This site on a PemK/MazF family toxin from Caulobacteraceae asks a binder to cover small nonpolar side chains while accommodating the acidic and basic groups among them, which are costly to bury without a partner. The binder is an antibody Fv. All structures are predictions, and every verdict on binding is computed from them rather than measured.

Target: MTPARGEIWVVAEKGPYTNKPRPALLIQAEGLDDHASLQFCLITSDPEARQDVFFRLPVEPTEANGLEAASTIQIDKVVTIRRDRVQTRCGVLEETLLGEVNAALIAFQGLG

Starting Fv: VH: EVQLVQSGAEVKKPGESLKISCKGSGYTFTHRYIGWVRQMPGKGLEWMGFIWPGDSDTNYAPSFQGQVTISADKSISTAYLQWSSLKASDTAMYYCARYVTRRVTLVIDSWGQGTLVTVSS VL: DIQMTQSPSSLSASVGDRVTITCRASQSIYDQLAWYQQKPGKAPKLLIYAASSLESGVPSRFSGSGSGTDFTLTISSLQPEDFATYYCQQSFSLPITFGQGTKVEIK

Computed backbone of the complex, before any changes:
Amino acid sequence: MTPARGEIWVVAEKGPYTNKPRPALLIQAEGLDDHASLQFCLITSDPEARQDVFFRLPVEPTEANGLEAASTIQIDKVVTIRRDRVQTRCGVLEETLLGEVNAALIAFQGLG
Amino acid sequence: EVQLVQSGAEVKKPGESLKISCKGSGYTFTHRYIGWVRQMPGKGLEWMGFIWPGDSDTNYAPSFQGQVTISADKSISTAYLQWSSLKASDTAMYYCARYVTRRVTLVIDSWGQGTLVTVSS
Amino acid sequence: DIQMTQSPSSLSASVGDRVTITCRASQSIYDQLAWYQQKPGKAPKLLIYAASSLESGVPSRFSGSGSGTDFTLTISSLQPEDFATYYCQQSFSLPITFGQGTKVEIK
Repeated sequence: MTPARGEIWVVAEKGPYTNKPRPALLIQAEGLDDHASLQFCLITSDPEARQDVFFRLPVEPTEANGLEAASTIQIDKVVTIRRDRVQTRCGVLEETLLGEVNAALIAFQGLG
Repeated sequence: EVQLVQSGAEVKKPGESLKISCKGSGYTFTHRYIGWVRQMPGKGLEWMGFIWPGDSDTNYAPSFQGQVTISADKSISTAYLQWSSLKASDTAMYYCARYVTRRVTLVIDSWGQGTLVTVSS
Repeated sequence: DIQMTQSPSSLSASVGDRVTITCRASQSIYDQLAWYQQKPGKAPKLLIYAASSLESGVPSRFSGSGSGTDFTLTISSLQPEDFATYYCQQSFSLPITFGQGTKVEIK
């Protein structure tokens, strides 16, 4: 099945010394189901990632989004992940917060 | 409180069809994977597959692909496991299972009580 | 597919003993491993997630360790209610797979 924009998935991200799985928000446009890779914003529960800037969005755990702890969506950390490194669905981001993500992406990437 | 309540025990003959059910309550049914685990008599646990009820996205273990159908009716918060033609080797306990993500680990945090299926001539 | 191999298949121990069960993955699964306990005639119950994190309500005598391919479940002081079969499970990749189980019998 095709992952949908706004879903939170567990993905395997390559690091300098480890390849640790982590939650990530799918931001790739609808209708690109045949593309070999998917684009995500990384999500972290590290309190130091929380900053009072427009490209670091706080997210509280909810039944819908499936996060276990207070987390930060990192608009400045967009990653491209091969489909075979996308593991399982964690949850779905709330529509209002996805709207904030969309606005932050537009501003951060200079599209507005 | 999360509860998974399964349909009752079944005694069937080879070649018969069967559909067993698992009703979830105490959570939003469309927000979690729900699936099935087989345990043959005296044997271990075998993952059969799971479904995301929100869009019916279904994943099967390879040995069960084409052998069973996993489905869900989100209007009544119920998942199903279905055989079109039972075999004697389908005799087992079948557990439904709700999955959650715990520190990126997909785990079963709630289990149904089990449905014993006995297939004999 | 990732195969999970448990050792031993069964063991007998006395109340108060330290019990160790191992689980080996056929490839690295990082820490995406869970342990379950199943008592006779009952559904399994989650004990440990993320290799070493204790599920809420599980007694502290249970602990998990390991990463990569080698994992251990330890019961520091075996109690009569710990008579059960224990399973490891990986969730790093689909299909989800379980170990074959370890039966713990109390002498």

Numbering is sequential along each chain. Binder residues are labelled heavy-chain or light-chain; all others belong to the target.

The first step is heavy-chain D55Y + V104D. Heavy-chain Asp55 pairs with Arg89 near the like-charged Glu7, and heavy-chain Val104 rests on Val10, Pro21 and Arg22. Predicted binding is greatly reduced. The tyrosine meets Glu7 without replacing the salt bridge, and the new aspartate only grazes its largely nonpolar surroundings. Either could outweigh a new bridge from light-chain Asp31 to Lys20.

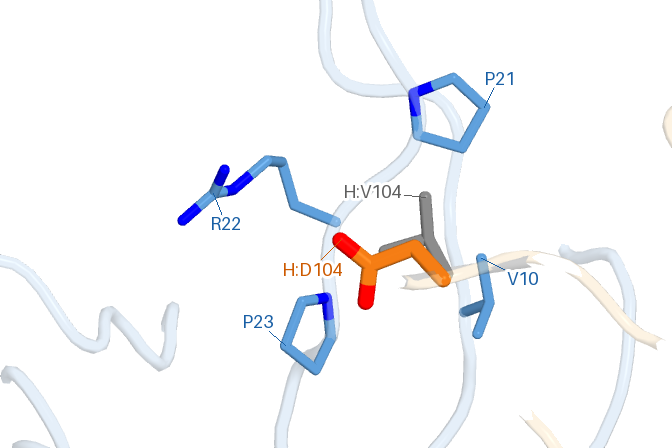
Heavy-chain V104D beside Val10, Pro21, Arg22 and Pro23, with the old side chain gray, the new one orange and target residues blue. Only one of the repeated predictions is pictured each time, with dashes for its possible hydrogen bonds; the text goes by what most predictions agree on, which may be fewer bonds.

Heavy-chain T101L + light-chain Q32N replaces a threonine touching Cys90 and a glutamine that contacts Pro21 and hydrogen-bonds to Gln87. The variant scores below the parent. Leucine adds Val10, but the shorter asparagine loses Gln87 and hardly reaches Pro21, which may cancel that gain.

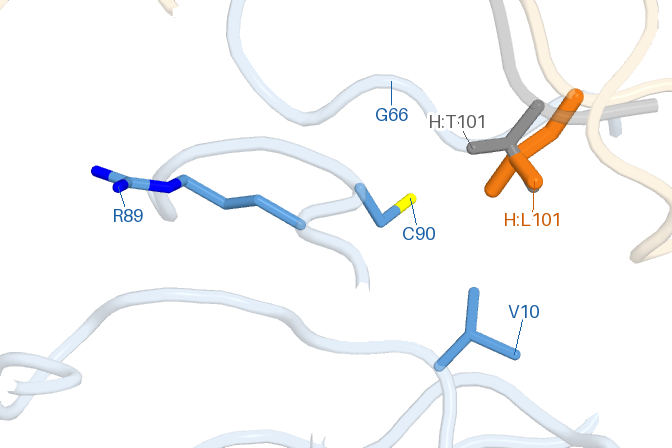
Heavy-chain T101L with Val10, Gly66, Arg89 and Cys90.

Heavy-chain H31Y changes a histidine that hydrogen-bonds to Glu63 and touches Ala64. Computed binding goes up, and this becomes the parent. Tyrosine lies against both residues, suggesting that a broader ring is worth more here than the hydrogen bond.

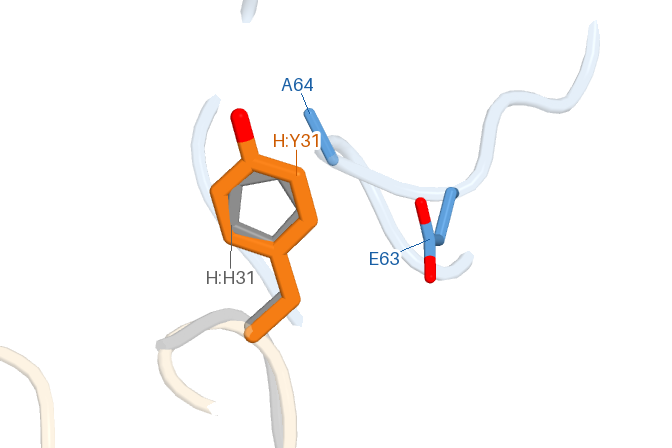
Heavy-chain H31Y beside Glu63 and Ala64.

Heavy-chain R32I + W52Q removes an arginine bonded to the Glu63 backbone and a tryptophan lying against Arg89. The variant is predicted to bind far worse. No reliable pose emerges, so the contacts cannot explain the loss.

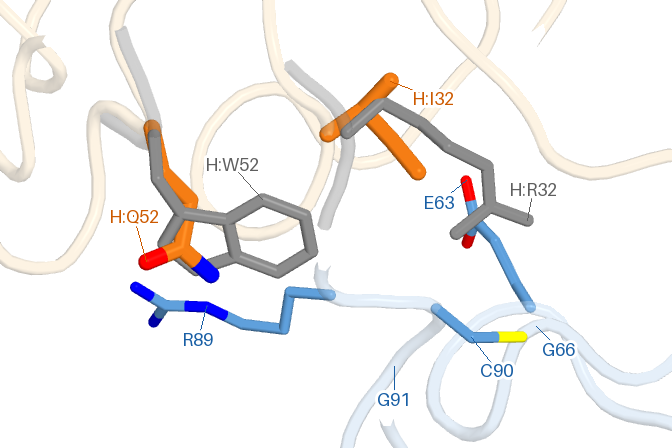
Heavy-chain R32I + W52Q laid onto the parent's pose, near Glu63, Arg89 and Gly91.

In heavy-chain Y27N + Y33L, the first tyrosine only brushes Glu63, while the second contacts Arg89 and hydrogen-bonds to its backbone. Computed binding drops steeply. The model cannot place this variant with confidence; losing the Arg89 contacts is a plausible but unproven cause.

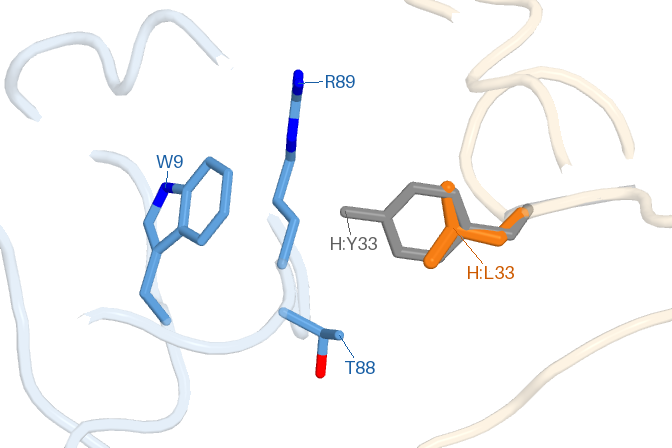
Heavy-chain Y33L laid onto the parent's pose, with Trp9, Thr88 and Arg89.

Heavy-chain W52Y + light-chain Y30N alters the tryptophan on Arg89 and a tyrosine that spans Asn19 to Pro21, bonding to the Gly15 and Asn19 backbones. The pair scores far below the parent. The new tyrosine still meets Arg89, while asparagine keeps only Pro21. Both side chains shrink, and either may be responsible.

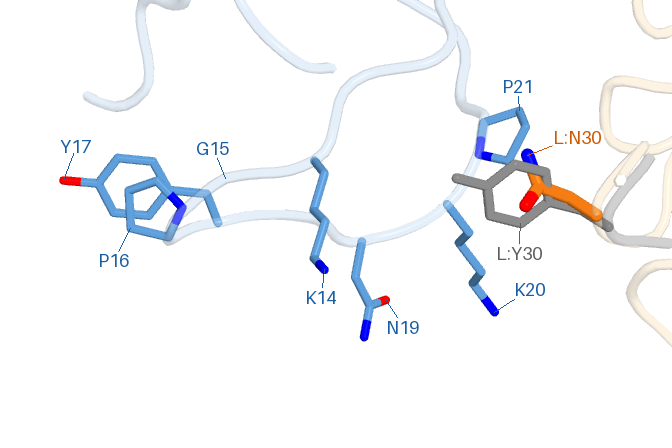
Light-chain Y30N beside Gly15, Asn19, Lys20 and Pro21.

Heavy-chain W52Y + V104M combines the same ring exchange at Arg89 with replacement of the valine on Val10, Pro21 and Arg22. Predicted binding is sharply reduced. Methionine keeps those neighbours and adds Pro23, and heavy-chain Tyr33 gains Thr88, so contacts do not explain the result. Suspicion falls on the recurring W52Y.

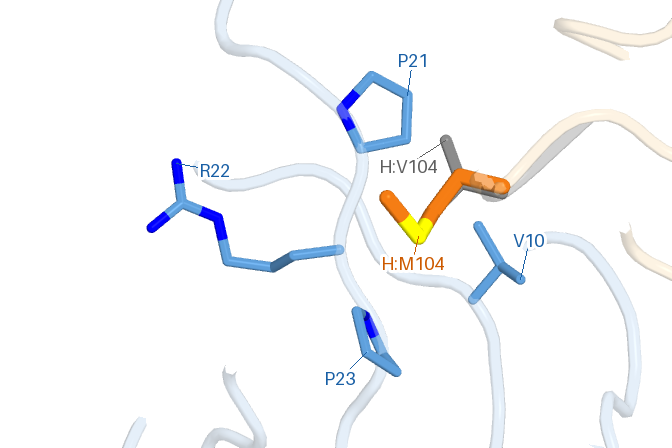
Heavy-chain V104M with Val10, Pro21, Arg22 and Pro23.

Heavy-chain Y31F + light-chain Y30D changes the tyrosines on Glu63 and Ala64 and along Asn19 to Pro21, respectively. Predicted binding is essentially unchanged, and the parent stays. Phenylalanine keeps both contacts, while aspartate retains only Pro21. Unless the effects offset each other, the heavy-chain hydroxyl and the light-chain ring both appear dispensable.

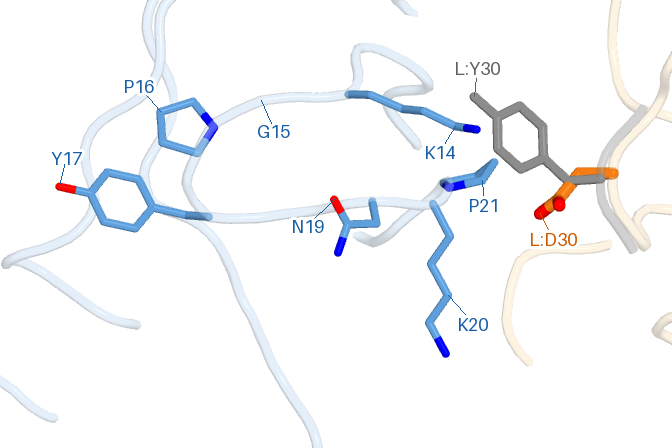
Light-chain Y30D near Gly15, Asn19, Lys20 and Pro21.

Heavy-chain T101H + light-chain F92W replaces the threonine on Cys90 and a phenylalanine that touches Pro21 and bonds to Gln87 through its backbone. The variant scores above the parent and takes its place. Histidine covers Val10, Thr88 and Cys90 and hydrogen-bonds to Thr88; tryptophan spreads over Ala12, Pro21 and Gln87. Heavy-chain Trp52 also gains Gly91. The wider coverage seems to outweigh lost hydrogen bonds to Gln87, though the credit cannot be divided.

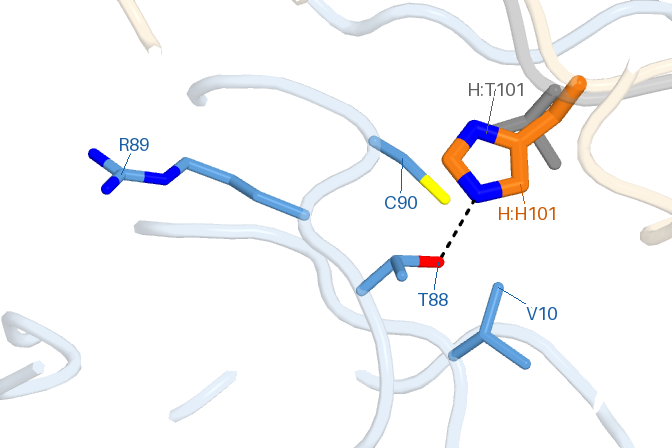
Heavy-chain T101H with Val10, Thr88, Arg89 and Cys90.

Heavy-chain R32Q tests, by itself, the arginine that touches Glu63 and bonds to its backbone. Computed binding goes down. Glutamine makes no lasting contact, probably because it lacks the reach and positive charge that suit this acidic spot.

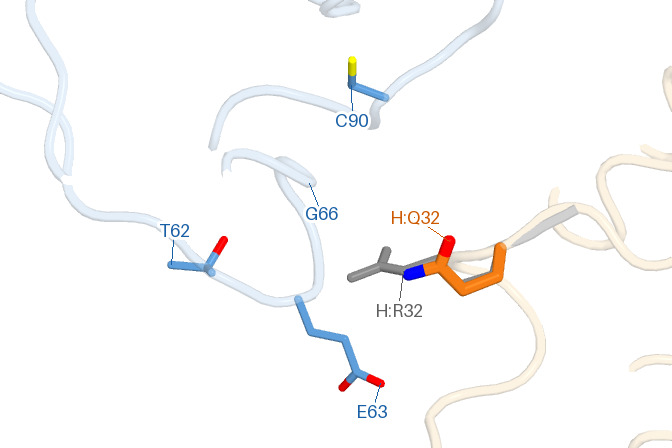
Heavy-chain R32Q near Thr62, Glu63, Gly66 and Cys90.

Heavy-chain W52D puts an acid in place of the ring on Arg89 and Gly91. It is predicted to bind much worse. Aspartate forms a salt bridge with Arg89, but heavy-chain Asp55 loses its own and heavy-chain Tyr33 no longer packs there. The acid apparently just takes over an existing pairing, at the cost of a broad surface against the arginine.

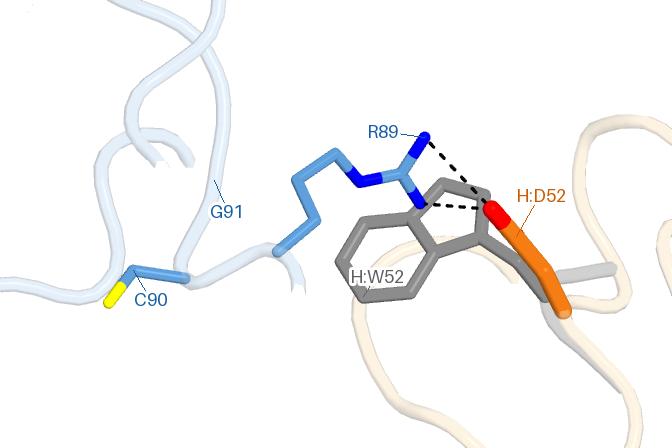
Heavy-chain W52D beside Arg89, Cys90 and Gly91.

Heavy-chain Y27R + T28I changes the tyrosine brushing Glu63 and a threonine that hydrogen-bonds to it through both side chain and backbone. Predicted binding is reduced. Arginine finds no stable partner, isoleucine touches Glu63 without bonding, and light-chain Tyr30 slips off Lys20. Depriving the carboxylate of hydrogen bonds is a likely cost.

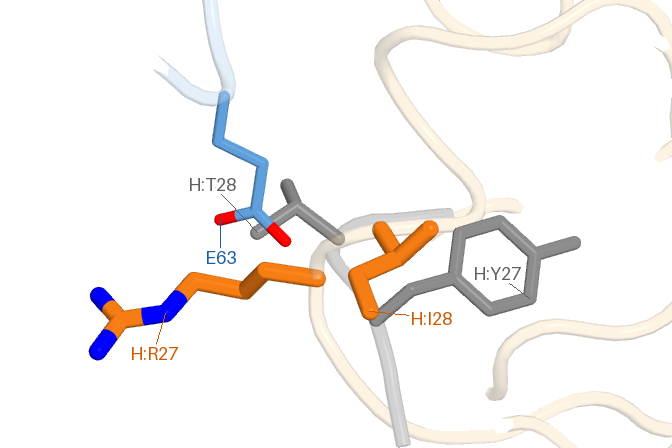
Heavy-chain Y27R + T28I near Glu63.

Heavy-chain Y31S + D57E replaces the ring on Glu63 and Ala64 and an aspartate that touches Met1 and pairs with Arg89. This scores below the parent. Glutamate preserves both interactions and adds a bond to the Thr2 backbone, whereas serine scarcely meets the target, making the missing ring the likelier cause.

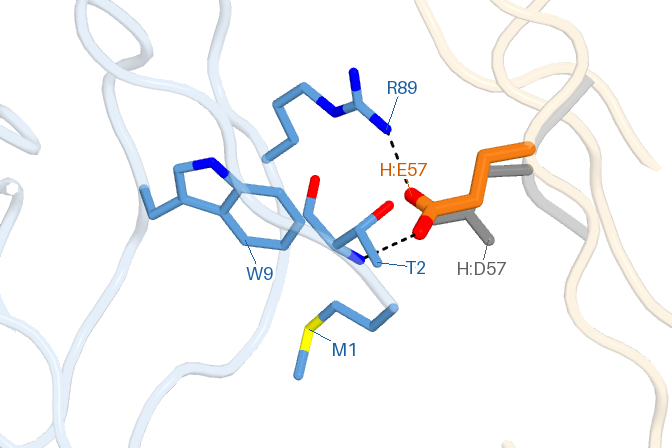
Heavy-chain D57E with Met1, Thr2, Trp9 and Arg89.

Heavy-chain W52E + light-chain W92H exchanges two tryptophans, one on Arg89 and Gly91, the other on Ala12, Pro21 and Gln87. Computed binding falls. Glutamate takes over the Arg89 salt bridge from heavy-chain Asp55, and histidine bonds to Gln87 but gives up Ala12 and Pro21. Polar contacts seem a poor trade for the large rings.

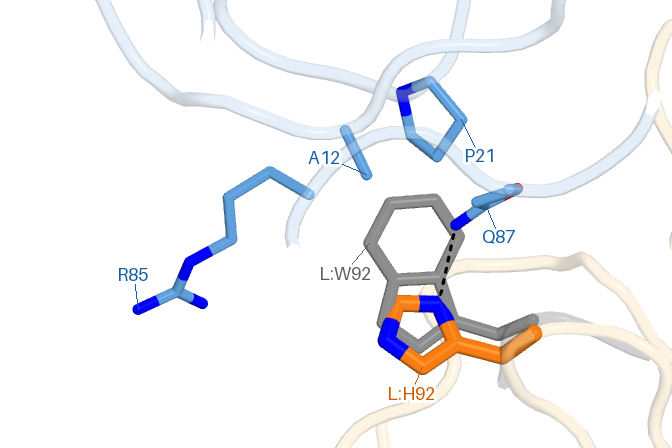
Light-chain W92H with Ala12, Pro21, Arg85 and Gln87.

Heavy-chain F50H + D57S alters a phenylalanine at the edge of Thr88 and the aspartate on Met1 and Arg89. The result is predicted to bind worse. Histidine has no consistent contact, and serine offers only a hydrogen bond to Arg89, perhaps too little to replace the salt bridge and the Met1 contact.

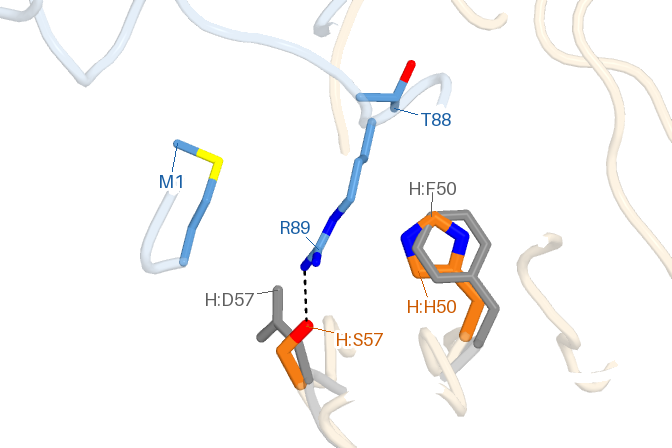
Heavy-chain F50H + D57S near Met1, Thr88 and Arg89.

Heavy-chain D57Q + V104L changes that same aspartate and the valine on Val10, Pro21 and Arg22. Predicted binding is improved, and both substitutions are carried forward. Glutamine leaves Arg89 to lie against Thr2 and bond to its backbone. Leucine settles on Pro21 and Pro23, with its own backbone bonding to Glu68. Heavy-chain Asn59 gains Met1, light-chain Tyr30 gains Thr18, and light-chain Trp92 gains Asn19. A better overall fit may repay the lost salt bridge, but neither substitution is isolated.

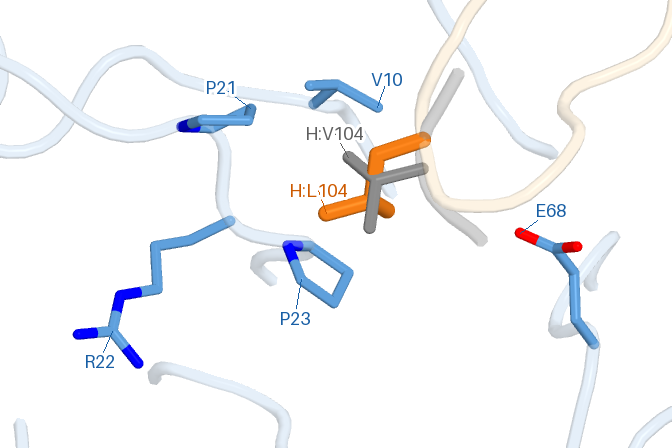
Heavy-chain V104L with Val10, Pro21, Arg22, Pro23 and Glu68.

Heavy-chain W52F trims the ring that covers Arg89 and Gly91. Computed binding goes down. Phenylalanine retains Arg89 but misses Gly91, suggesting that tryptophan's size matters as well as its aromaticity.

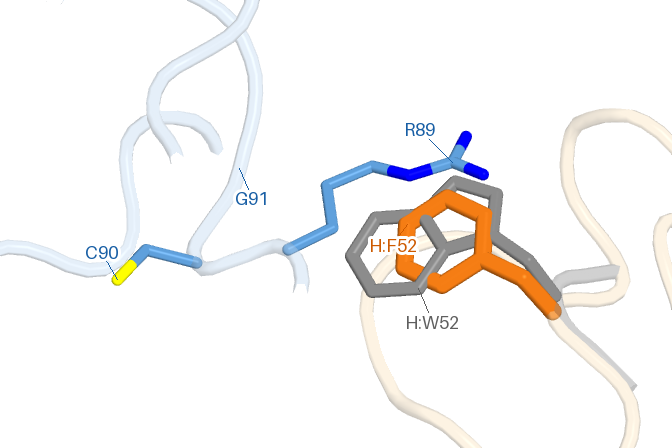
Heavy-chain W52F beside Arg89, Cys90 and Gly91.

The best design carries heavy-chain H31Y + D57Q + T101H + V104L and light-chain F92W. It is predicted to bind far better than the starting Fv, with a confidently modelled interface.

Final Fv: VH: EVQLVQSGAEVKKPGESLKISCKGSGYTFTYRYIGWVRQMPGKGLEWMGFIWPGDSQTNYAPSFQGQVTISADKSISTAYLQWSSLKASDTAMYYCARYVHRRLTLVIDSWGQGTLVTVSS VL: DIQMTQSPSSLSASVGDRVTITCRASQSIYDQLAWYQQKPGKAPKLLIYAASSLESGVPSRFSGSGSGTDFTLTISSLQPEDFATYYCQQSWSLPITFGQGTKVEIK

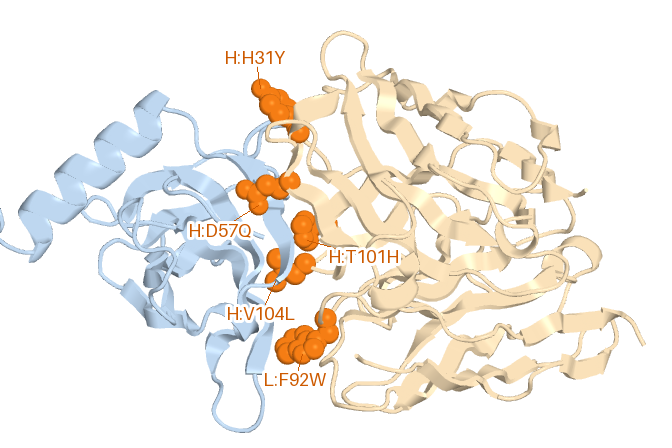
The final complex, with the target pale blue, the binder pale orange and side chains that differ from the start as orange spheres.

The predictions favor surrounding Arg89 with heavy-chain Trp52, Tyr33 and Asp55. The tryptophan has the firmest support, since every variant replacing it scores lower. Around Glu63 and Ala64, they favor a six-membered aromatic ring at heavy-chain 31, with hydrogen bonds from heavy-chain Arg32 and probably Thr28.

Evidence elsewhere comes from paired substitutions. It favors heavy-chain His101 over Val10, Thr88 and Cys90, a branched nonpolar side chain at heavy-chain 104 and light-chain Trp92 around Pro21, and neutral heavy-chain Gln57 beside Thr2. The changes to avoid are shrinking the interface tryptophans, trading a packed ring for another acid at Arg89, removing hydrogen-bond donors at Glu63, and placing charge against the Pro21 patch from heavy-chain 104.